A minibinder against a Eubacteriales transferase

The target is a transferase from Eubacteriales, possibly a single domain of the full protein.

Target sequence: MLEYSPVTSWHDTEKYPVVSPSAFIHETAILIGNIIIEDDVIIHPGAIIRADEGSPITIGKGTNVQDGVIMHCLLGSSIDIGSNCSIAHGAVIHGPCRVGDNCFIGFNAVLLKAELGSGSFVSHCALVTEVSVGDNKYVPPSAIIDMPTKALHLVNTTNSHFEFSRDVLGANEELRNGYRLQERTDMKHVFSIVHNTGNTYTHSKKSGTG

The site joins the target's N-terminal strand and loops to a helix near its C-terminus. That helix presents charged side chains (Arg180, Glu183, Arg184, Lys188) beside nonpolar ones (Met187, Val190, Phe191). The binder is a helical protein of 78 residues.

Starting binder: MDLFDEAAEAYRRRGGRGPLDPEQSEILRRHFSRVRTNAEGLEAMERAYDELEAAGIAIQMYRHLIKEISIQLRARQR

Co-folded model of the target and the binder:
């Protein structure tokens, strides 16, 4: 479901998501307001992306936004997600946030007022808040990165993290292509006659292939 | 009232507020203007999708409106 943002005292223009024709947005996802979805993005079931206070949320090329991800930004507070990122199941990103290219944000991870350099890997249940994390950094599972010294002492990602991230991206590219084909096929059935009861409607289409 | 206008009105009454850019809406209106049967509706949808894609427009932005058109088309057949 794509929706306009409301008019408010601090924002007098309704905004609507801008979506690249090569992207795929699952019909159960909710996108509200000033959102930019770049090429080859996939938005999975139940994701909620809400930019209803004027500031934009931008999702870069090839990024996947998985099931139940929540993104929200406030007035004067944007979210910028780079290219080829994976925002995994149930992650929460609350602006202002900037995520570089080729990042992995793990299951139920939380980014709040955070900057994350390109190639970085945030493991499941981690919290990154009010800090800037450099390029190619590894945030361990359940870590709380809430001070600059913690961010500075993070170790670098490994080849295993890179390979995992590439596998996630590859799977999601195939899913995006599959869902786009499936949608076109499913929409053809919107006009089809249903034969599932054995009592066919007595006009032109009588096959049992329904 | 034509099939597209009925569907757009019904979509709005259901709380639909999706983008109905006048140029993009005219693409849908043209393809559905003479549709009377489900088979014609399918052909109109495929042609509208091809035209929208050629214009660089995300076809999924119109999925709910197309579903509403199909509902109104079936209602006319009763």
């Amino acid at each position: 479901m794509l929706e306009y943002s409301p008019v408010t005292s601090w924002h007098d223009t309704e905004k609507y998501p801008v979506v690249s024709p090569s992207a795929f947005i699952h019909e159960t996802a909710i996108l509200i307001g000033n959102i930019i979805i770049e090429d080859d993005v996939i938005i999975h079931p139940g994701a909620i992306i809400r930019a209803d206070e004027g500031s934009p949320i931008t999702i870069g090329k090839g990024t996947n936004v998985q099931d139940g991800v929540i993104m929200h930004c406030l007035l004067g507070s944007s979210i910028d997600i780079g290219s080829n990122c994976s925002i995994a199941h149930g992650a929460v990103i609350h602006g202002p946030c900037r995520v570089g290219d080729n990042c992995f944000i793990g299951f139920n991870a939380v980014l709040l007022k955070a900057e994350l350099g390109s190639g970085s890997f945030v493991s499941h249940c981690a919290l990154v808040t009010e800090v800037s994390v450099g390029d190619n950094k590894y945030v361990p599972p359940s870590a709380i990165i809430d001070m600059p010294t913690k961010a500075l002492h993070l170790v670098n990602t490994t080849n295993s993290h890179f390979e995992f991230s590439r596998d996630v991206l590859g799977a999601n590219e195939e899913l995006r292509n599959g869902y786009r084909l499936q949608e076109r096929t499913d929409m053809k059935h919107v006009f089809s006659i249903v034969h599932n009861t054995g009592n066919t409607y007595t006009h032109s289409k009588k096959s049992g292939t329904g | 009232m034509d099939l597209f206008d009925e569907a757009a009105e019904a979509y709005r009454r259901r709380g639909g507020r999706g983008p109905l850019d006048p140029e993009q809406s005219e693409i849908l209106r043209r393809h559905f203007s003479r549709v009377r049967t489900n088979a014609e509706g399918l052909e109109a949808m495929e042609r509208a999708y091809d035209e929208l894609e050629a214009a660089g427009i995300a076809i999924q932005m119109y999925r709910h409106l197309i579903k509403e058109i199909s509902i109104q088309l079936r209602a006319r057949q009763r």

All structures here are computed, and every effect on binding is a prediction drawn from them, not a measurement. Each variant adds binder mutations to the template, the best design up to that point, and is compared with it.

1. p.Glu46Gln leaves predicted affinity essentially unchanged. In the binder's third helix, Glu46 forms a salt bridge with target Lys188, whereas neutral Gln only grazes that lysine and Arg184. Binder Lys67 gains contact with target Val190. The salt bridge appears dispensable in this setting, and the template keeps Glu46.

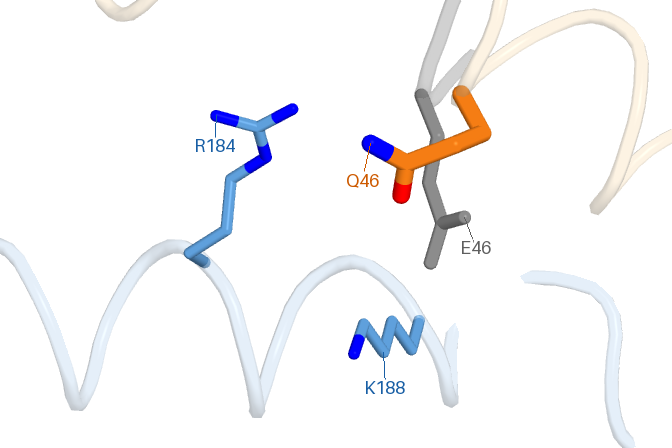
Binder p.Glu46Gln beside target Arg184 and Lys188, with the old side chain gray, the new one orange and target residues blue. Each close-up shows one of several predicted models, with close polar atoms joined by dashes; the discussion ignores those that don't recur across predictions.

2. p.Ile66Gln is computed to be strongly unfavorable. Ile66, in the binder's fourth helix, lies against target Met187 and Phe191, and with Gln the binder cannot be placed reliably on the target. A polar amide probably suits this greasy patch poorly, since it gives up water without finding hydrogen-bond partners. Ile66 stays.

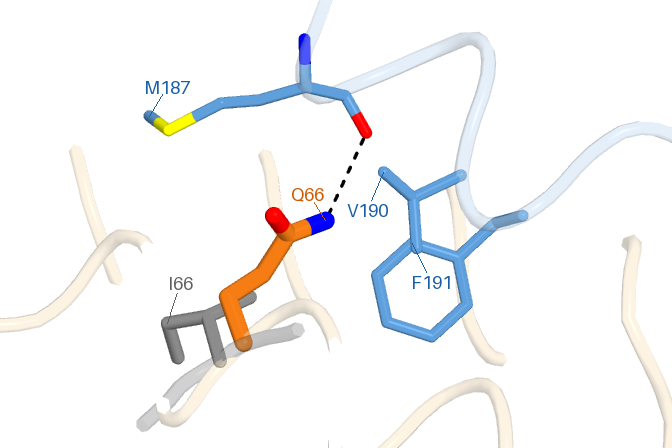
Binder p.Ile66Gln with target Met187, Val190 and Phe191.

3. p.Leu42Glu gives a better predicted binder. Like Leu, the Glu in the third helix rests against target Lys188, but it also hydrogen-bonds to target Ser192. Binder Glu53 switches its salt bridge from target Arg184 to Arg180, and binder Lys67 leaves target Met187. The gain plausibly comes from keeping the side-chain contact while adding a polar tip suited to its neighbors. This variant becomes the template.

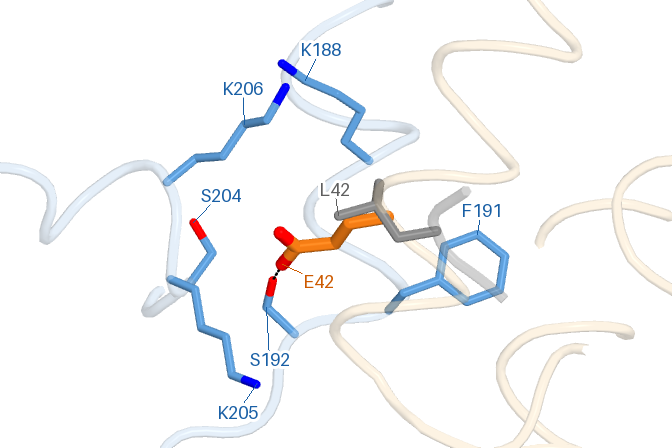
Binder p.Leu42Glu with nearby target residues, including Lys188, Phe191 and Ser192.

4. With p.Phe32Met + p.Glu46Leu + p.Ala58Pro, predicted affinity falls. Met32 in the binder's second helix still meets target Phe191, and Pro58 in a loop still meets target Val19. Leu46 touches target Arg184 and Lys188 but cannot form the salt bridges that Glu makes with both in this template. Binder Ile66 also loses target Phe191. Lost charge pairing, a lost aromatic ring or a stiffer loop could each contribute, and none of the mutations is kept.

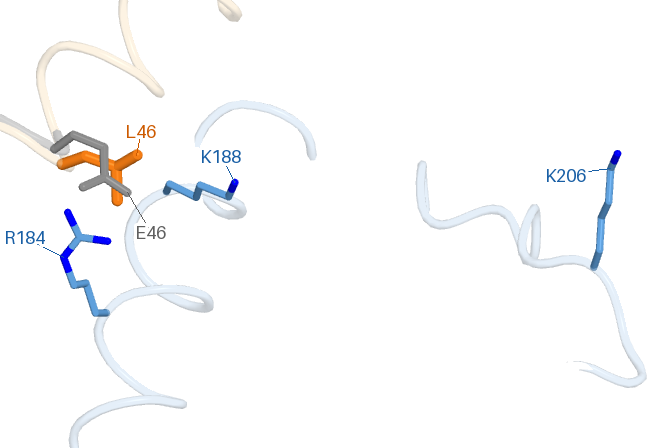
Binder p.Glu46Leu with target Arg184, Lys188 and Lys206.

5. p.Gly41Ala + p.Met45Phe + p.Glu46Asp is computed to be favorable. All three lie in the binder's third helix. Ala41 settles against target Phe191, which Gly hardly reached. Phe45 covers target Met187, Lys188 and Phe191 as Met did, and the shorter Asp46 preserves the salt bridges to target Arg184 and Lys188. Elsewhere, binder Arg63 gains target Met187 while binder Leu73 loses target Phe191. Fuller nonpolar packing and alanine's preference for helices are plausible causes, though no one mutation can be credited. All three enter the template.

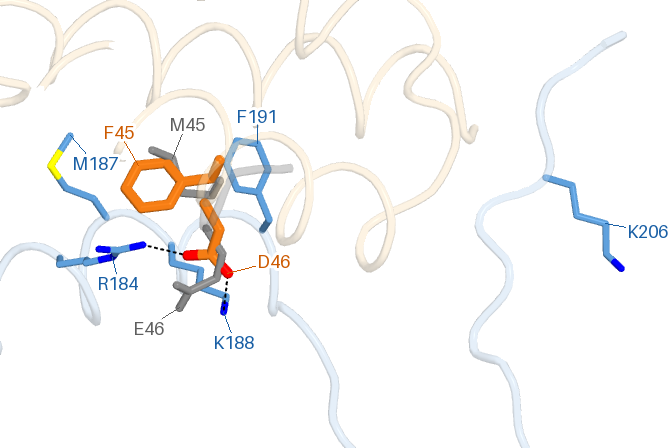
Binder p.Met45Phe + p.Glu46Asp with target Arg184, Met187, Lys188, Phe191 and Lys206.

6. p.Met61Gln is computed to be about neutral. Met61, early in the binder's fourth helix, leans on target Tyr16. Gln keeps that contact, reaches target Leu2 and hydrogen-bonds to the backbone of target Pro17. The new interactions may only repay the cost of taking an amide out of water. The template retains Met61.

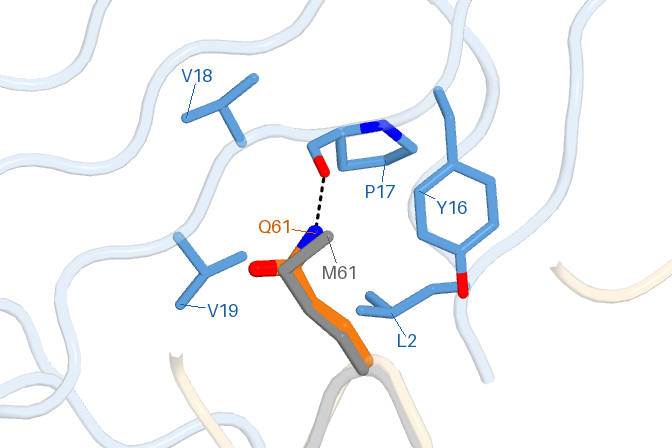
Binder p.Met61Gln with target Leu2 and Tyr16 through Val19.

7. p.Ile69Glu + p.Arg74Tyr + p.Gln77Arg makes a much poorer predicted binder. In the template's fourth helix, Ile69 contacts target Phe191, Arg74 contacts target Ile193, and Gln77 has no lasting partner. The variant yields no trustworthy arrangement of the complex, so its contacts cannot be read. A carboxylate beside Phe191 is a reasonable suspect, but the other mutations may share responsibility. All are dropped.

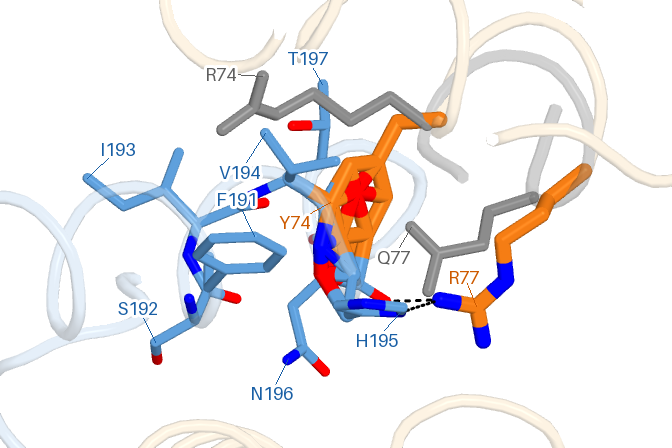
Binder p.Arg74Tyr + p.Gln77Arg beside the target stretch from Phe191 to Thr197.

8. Predicted affinity falls sharply with p.Gly56Val. This position, in the loop between the binder's third and fourth helices, only brushes target Pro21 with either residue. The changes occur farther along: binder Gln60 loses target Phe24, and binder Arg63 loses its hydrogen bond to the backbone of target Ile25, although binder Ser70 gains one to the backbone of target Val190. Glycine may allow a turn that branched valine resists, which would disturb the seating of the next helix. Gly56 remains.

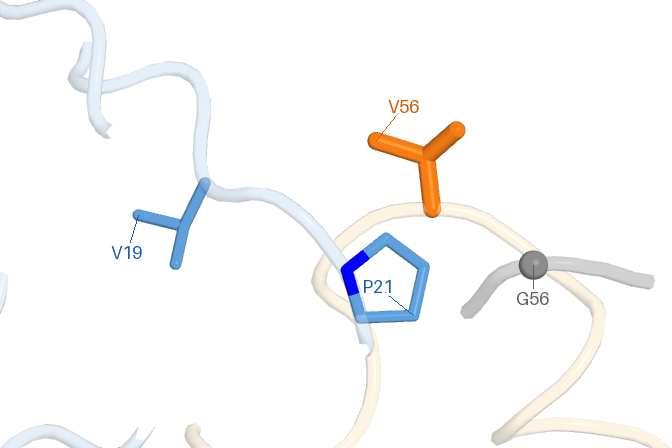
Binder p.Gly56Val near target Val19 and Pro21, with the old binder superposed on the new pose.

9. p.Arg78Met has no appreciable effect on predicted affinity. Neither side chain at the binder's C-terminus holds a persistent contact with the target, which probably explains why removing the charge matters so little. The template is unchanged.

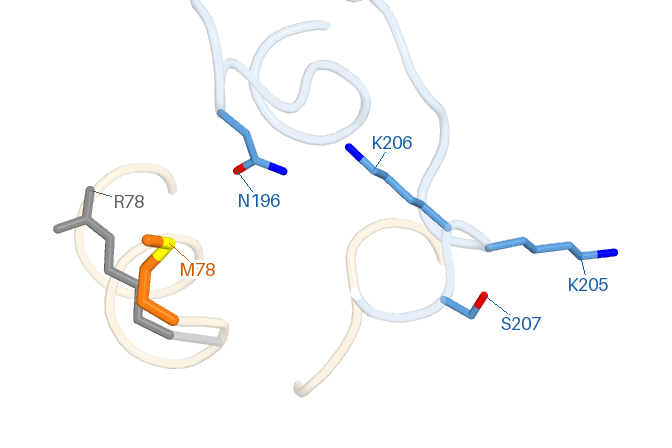
Binder p.Arg78Met with target Asn196, Lys205, Lys206 and Ser207.

10. p.Phe45Tyr is a comparable predicted binder to the template. The ring stays against target Met187 and Lys188 but trades Phe191 for Arg184. Binder Asp46 adds a hydrogen bond involving backbone with target Arg184, and binder Lys67 replaces Ile59 among the residues touching target Met187. These shifts seem to balance, suggesting room for either aromatic residue. Phe45 is retained.

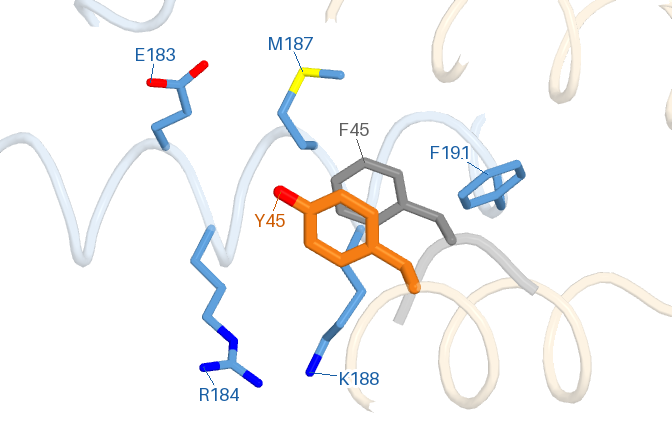
Binder p.Phe45Tyr with target Glu183, Arg184, Met187, Lys188 and Phe191.

11. For p.Phe4Tyr + p.Ile57Phe, predicted affinity rises. Position 4, in the binder's first helix, makes no sustained target contact before or after, and loop position 57 still only skims target Pro21. Binder Met61 newly reaches target Leu2. Direct contacts at the mutated sites do not explain the gain, which may arise within the binder's own fold. Both mutations are carried forward.

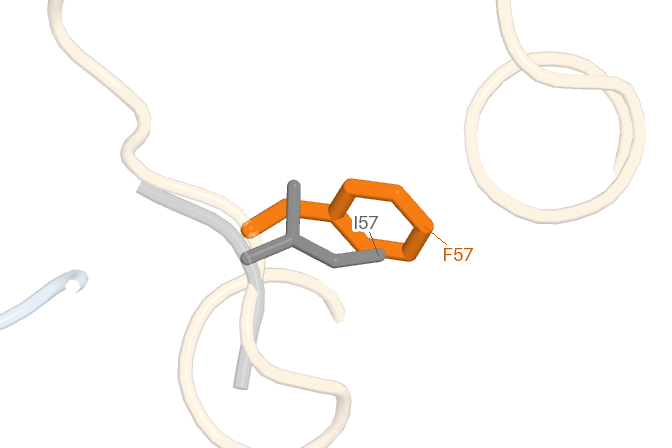
Binder p.Ile57Phe, with no target residue near enough to be drawn.

12. p.Phe57Ile + p.Met61Gln is computed to be unfavorable. Position 57 remains at the fringe of target Pro21. Met61 now spans target Leu2, Tyr16 and Val19, of which Gln keeps only Tyr16, and binder Gln60 exchanges its side-chain packing with target Ile25 for target Glu183. Because Gln61 is neutral in variant 6, the loss of Phe57 may matter, but Met61 also has more contact to lose in this template. The causes cannot be separated, and neither mutation is adopted.

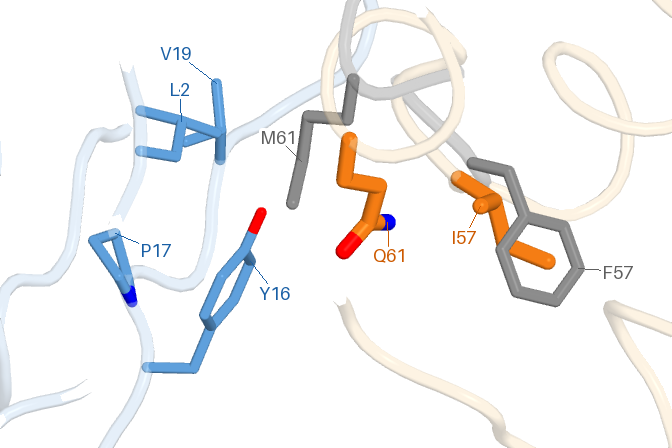
Binder p.Phe57Ile + p.Met61Gln with target Leu2, Tyr16, Pro17 and Val19.

13. p.Ser70Val gives a poorer predicted binder. Both Ser and Val, in the fourth helix, sit against target Val190 and Phe191. Binder Asn38 gains target Ser192, but earlier in the fourth helix Ile59, Gln60 and Met61 lose packing with target Met187, Ile25 and Leu2, respectively. Although valine matches the nonpolar surface, its branched side chain may be too bulky to let the helix lie as before. Ser70 stays.

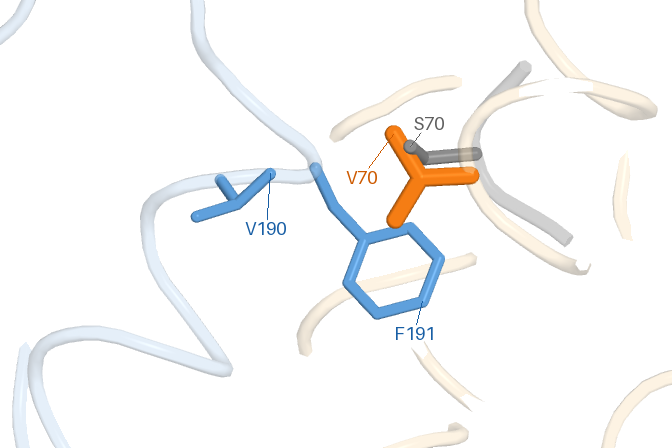
Binder p.Ser70Val with target Val190 and Phe191.

14. p.Ile59Val is computed to be favorable. At the start of the binder's fourth helix, Val touches target Met187 just as Ile does, and no other contact changes. The contacts therefore leave the improvement unexplained, though a side chain shorter by one carbon may fit more easily. Val59 joins the template.

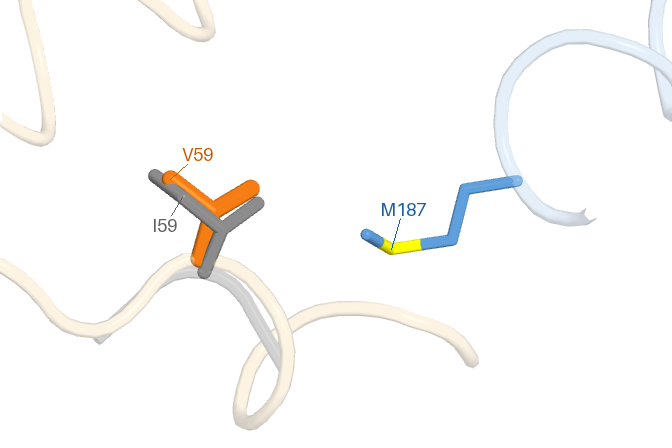
Binder p.Ile59Val with target Met187.

15. With p.Ala58Val, predicted affinity falls steeply. This binder loop residue meets target Val19 in either form, and the contacts reveal no cause for the drop. The added branches may crowd a close approach or strain the loop, a reading compatible with the poorer variant that contains Pro58. Ala58 is kept.

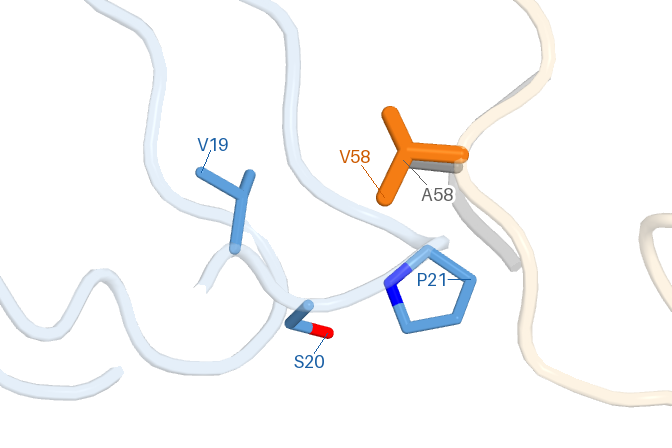
Binder p.Ala58Val with target Val19, Ser20 and Pro21.

16. p.Arg63Phe is a poorer predicted binder. Arg63, in the fourth helix, forms a salt bridge with target Glu183 and lies along target Met187. Phe touches both but cannot pair with the charge. Binder Glu42 also loses its hydrogen bond to target Ser192, and binder Gln60 loses target Phe24, while binder Arg17 gains a hydrogen bond involving backbone with target Tyr4. Arginine likely fits better because it offers a nonpolar stem to the methionine and a positive tip to the glutamate. The template keeps it.

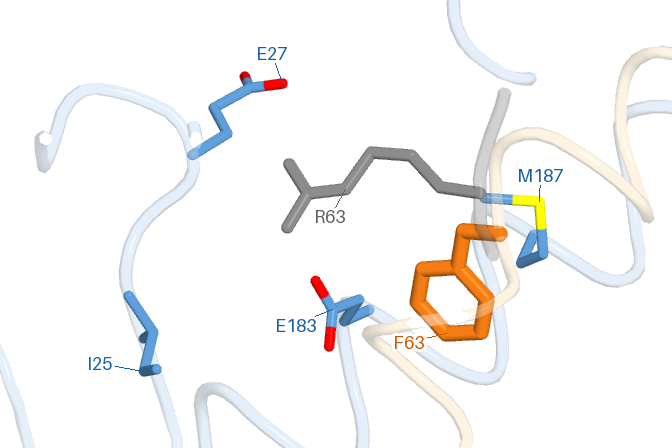
Binder p.Arg63Phe with target Ile25, Glu27, Glu183 and Met187.

17. p.Ser70Val, now on the template containing Val59, is computed to be strongly unfavorable. Val70 again preserves the contacts with target Val190 and Phe191, and this time binder Arg63 loses target Met187. As in variant 13, contact is lost earlier in the same helix, supporting the inference that bulk here disturbs its seating. Ser70 is retained.

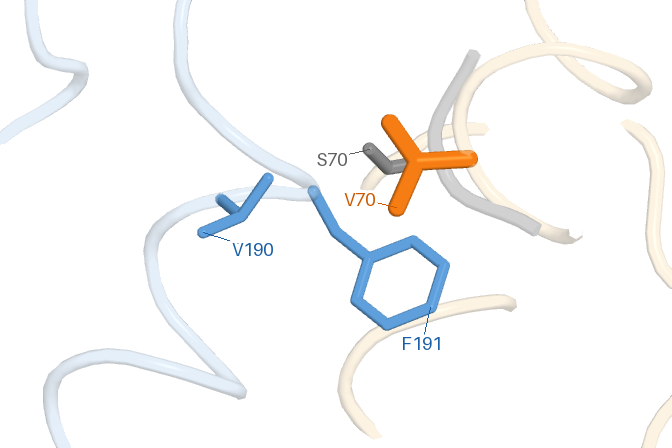
Binder p.Ser70Val beside target Val190 and Phe191.

The best design is variant 14, a far better predicted binder than the start, with a confidently modeled interface. It carries p.Phe4Tyr + p.Gly41Ala + p.Leu42Glu + p.Met45Phe + p.Glu46Asp + p.Ile57Phe + p.Ile59Val.

Final binder: MDLYDEAAEAYRRRGGRGPLDPEQSEILRRHFSRVRTNAEAEEAFDRAYDELEAAGFAVQMYRHLIKEISIQLRARQR

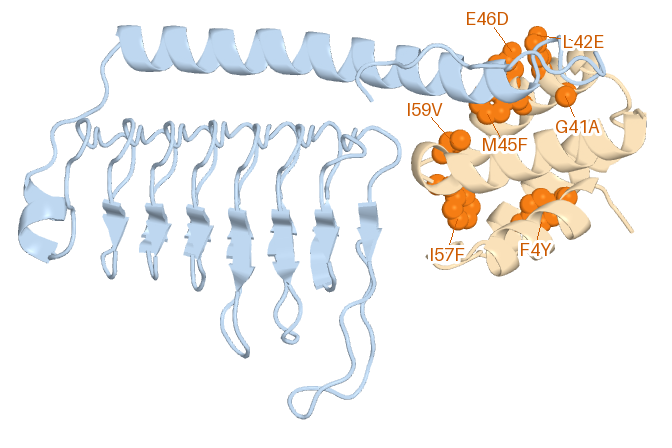
The final complex, with the target pale blue, the binder pale orange and side chains that differ from the start as orange spheres.

The predictions favor a nonpolar center built around target Met187 and Phe191. Binder Phe32, Ala41, Phe45, Ile66 and Ile69 surround Phe191, while Phe45, Tyr49 and Val59 cover Met187. Position 45 accepts Phe or Tyr, and position 59 prefers Val to Ile. Polar replacement is best avoided at 66 and possibly at 69, which is tested only in combination.

Around that center, the models favor complementary polar groups. Binder Glu42 reaches target Ser192, and Asp46, Asp50 and Glu53 face the basic run of target Arg180, Arg184 and Lys188, although the charge at 46 is not shown to be essential. Binder Arg63 supplies a positive partner for target Glu183 and does better than an aromatic ring. On the target's N-terminal side, binder Gln60 hydrogen-bonds to the Ile25 backbone, Met61 covers Leu2 and Val19, and binder Arg17 and Pro19 meet target Glu3 and Tyr16.

Binder Tyr4 and Phe57 are favored as a pair despite making little direct contact. Finally, the predictions favor keeping binder Gly56, Ala58 and Ser70 small: valine at any of them lowers predicted affinity, even where the facing target surface is nonpolar.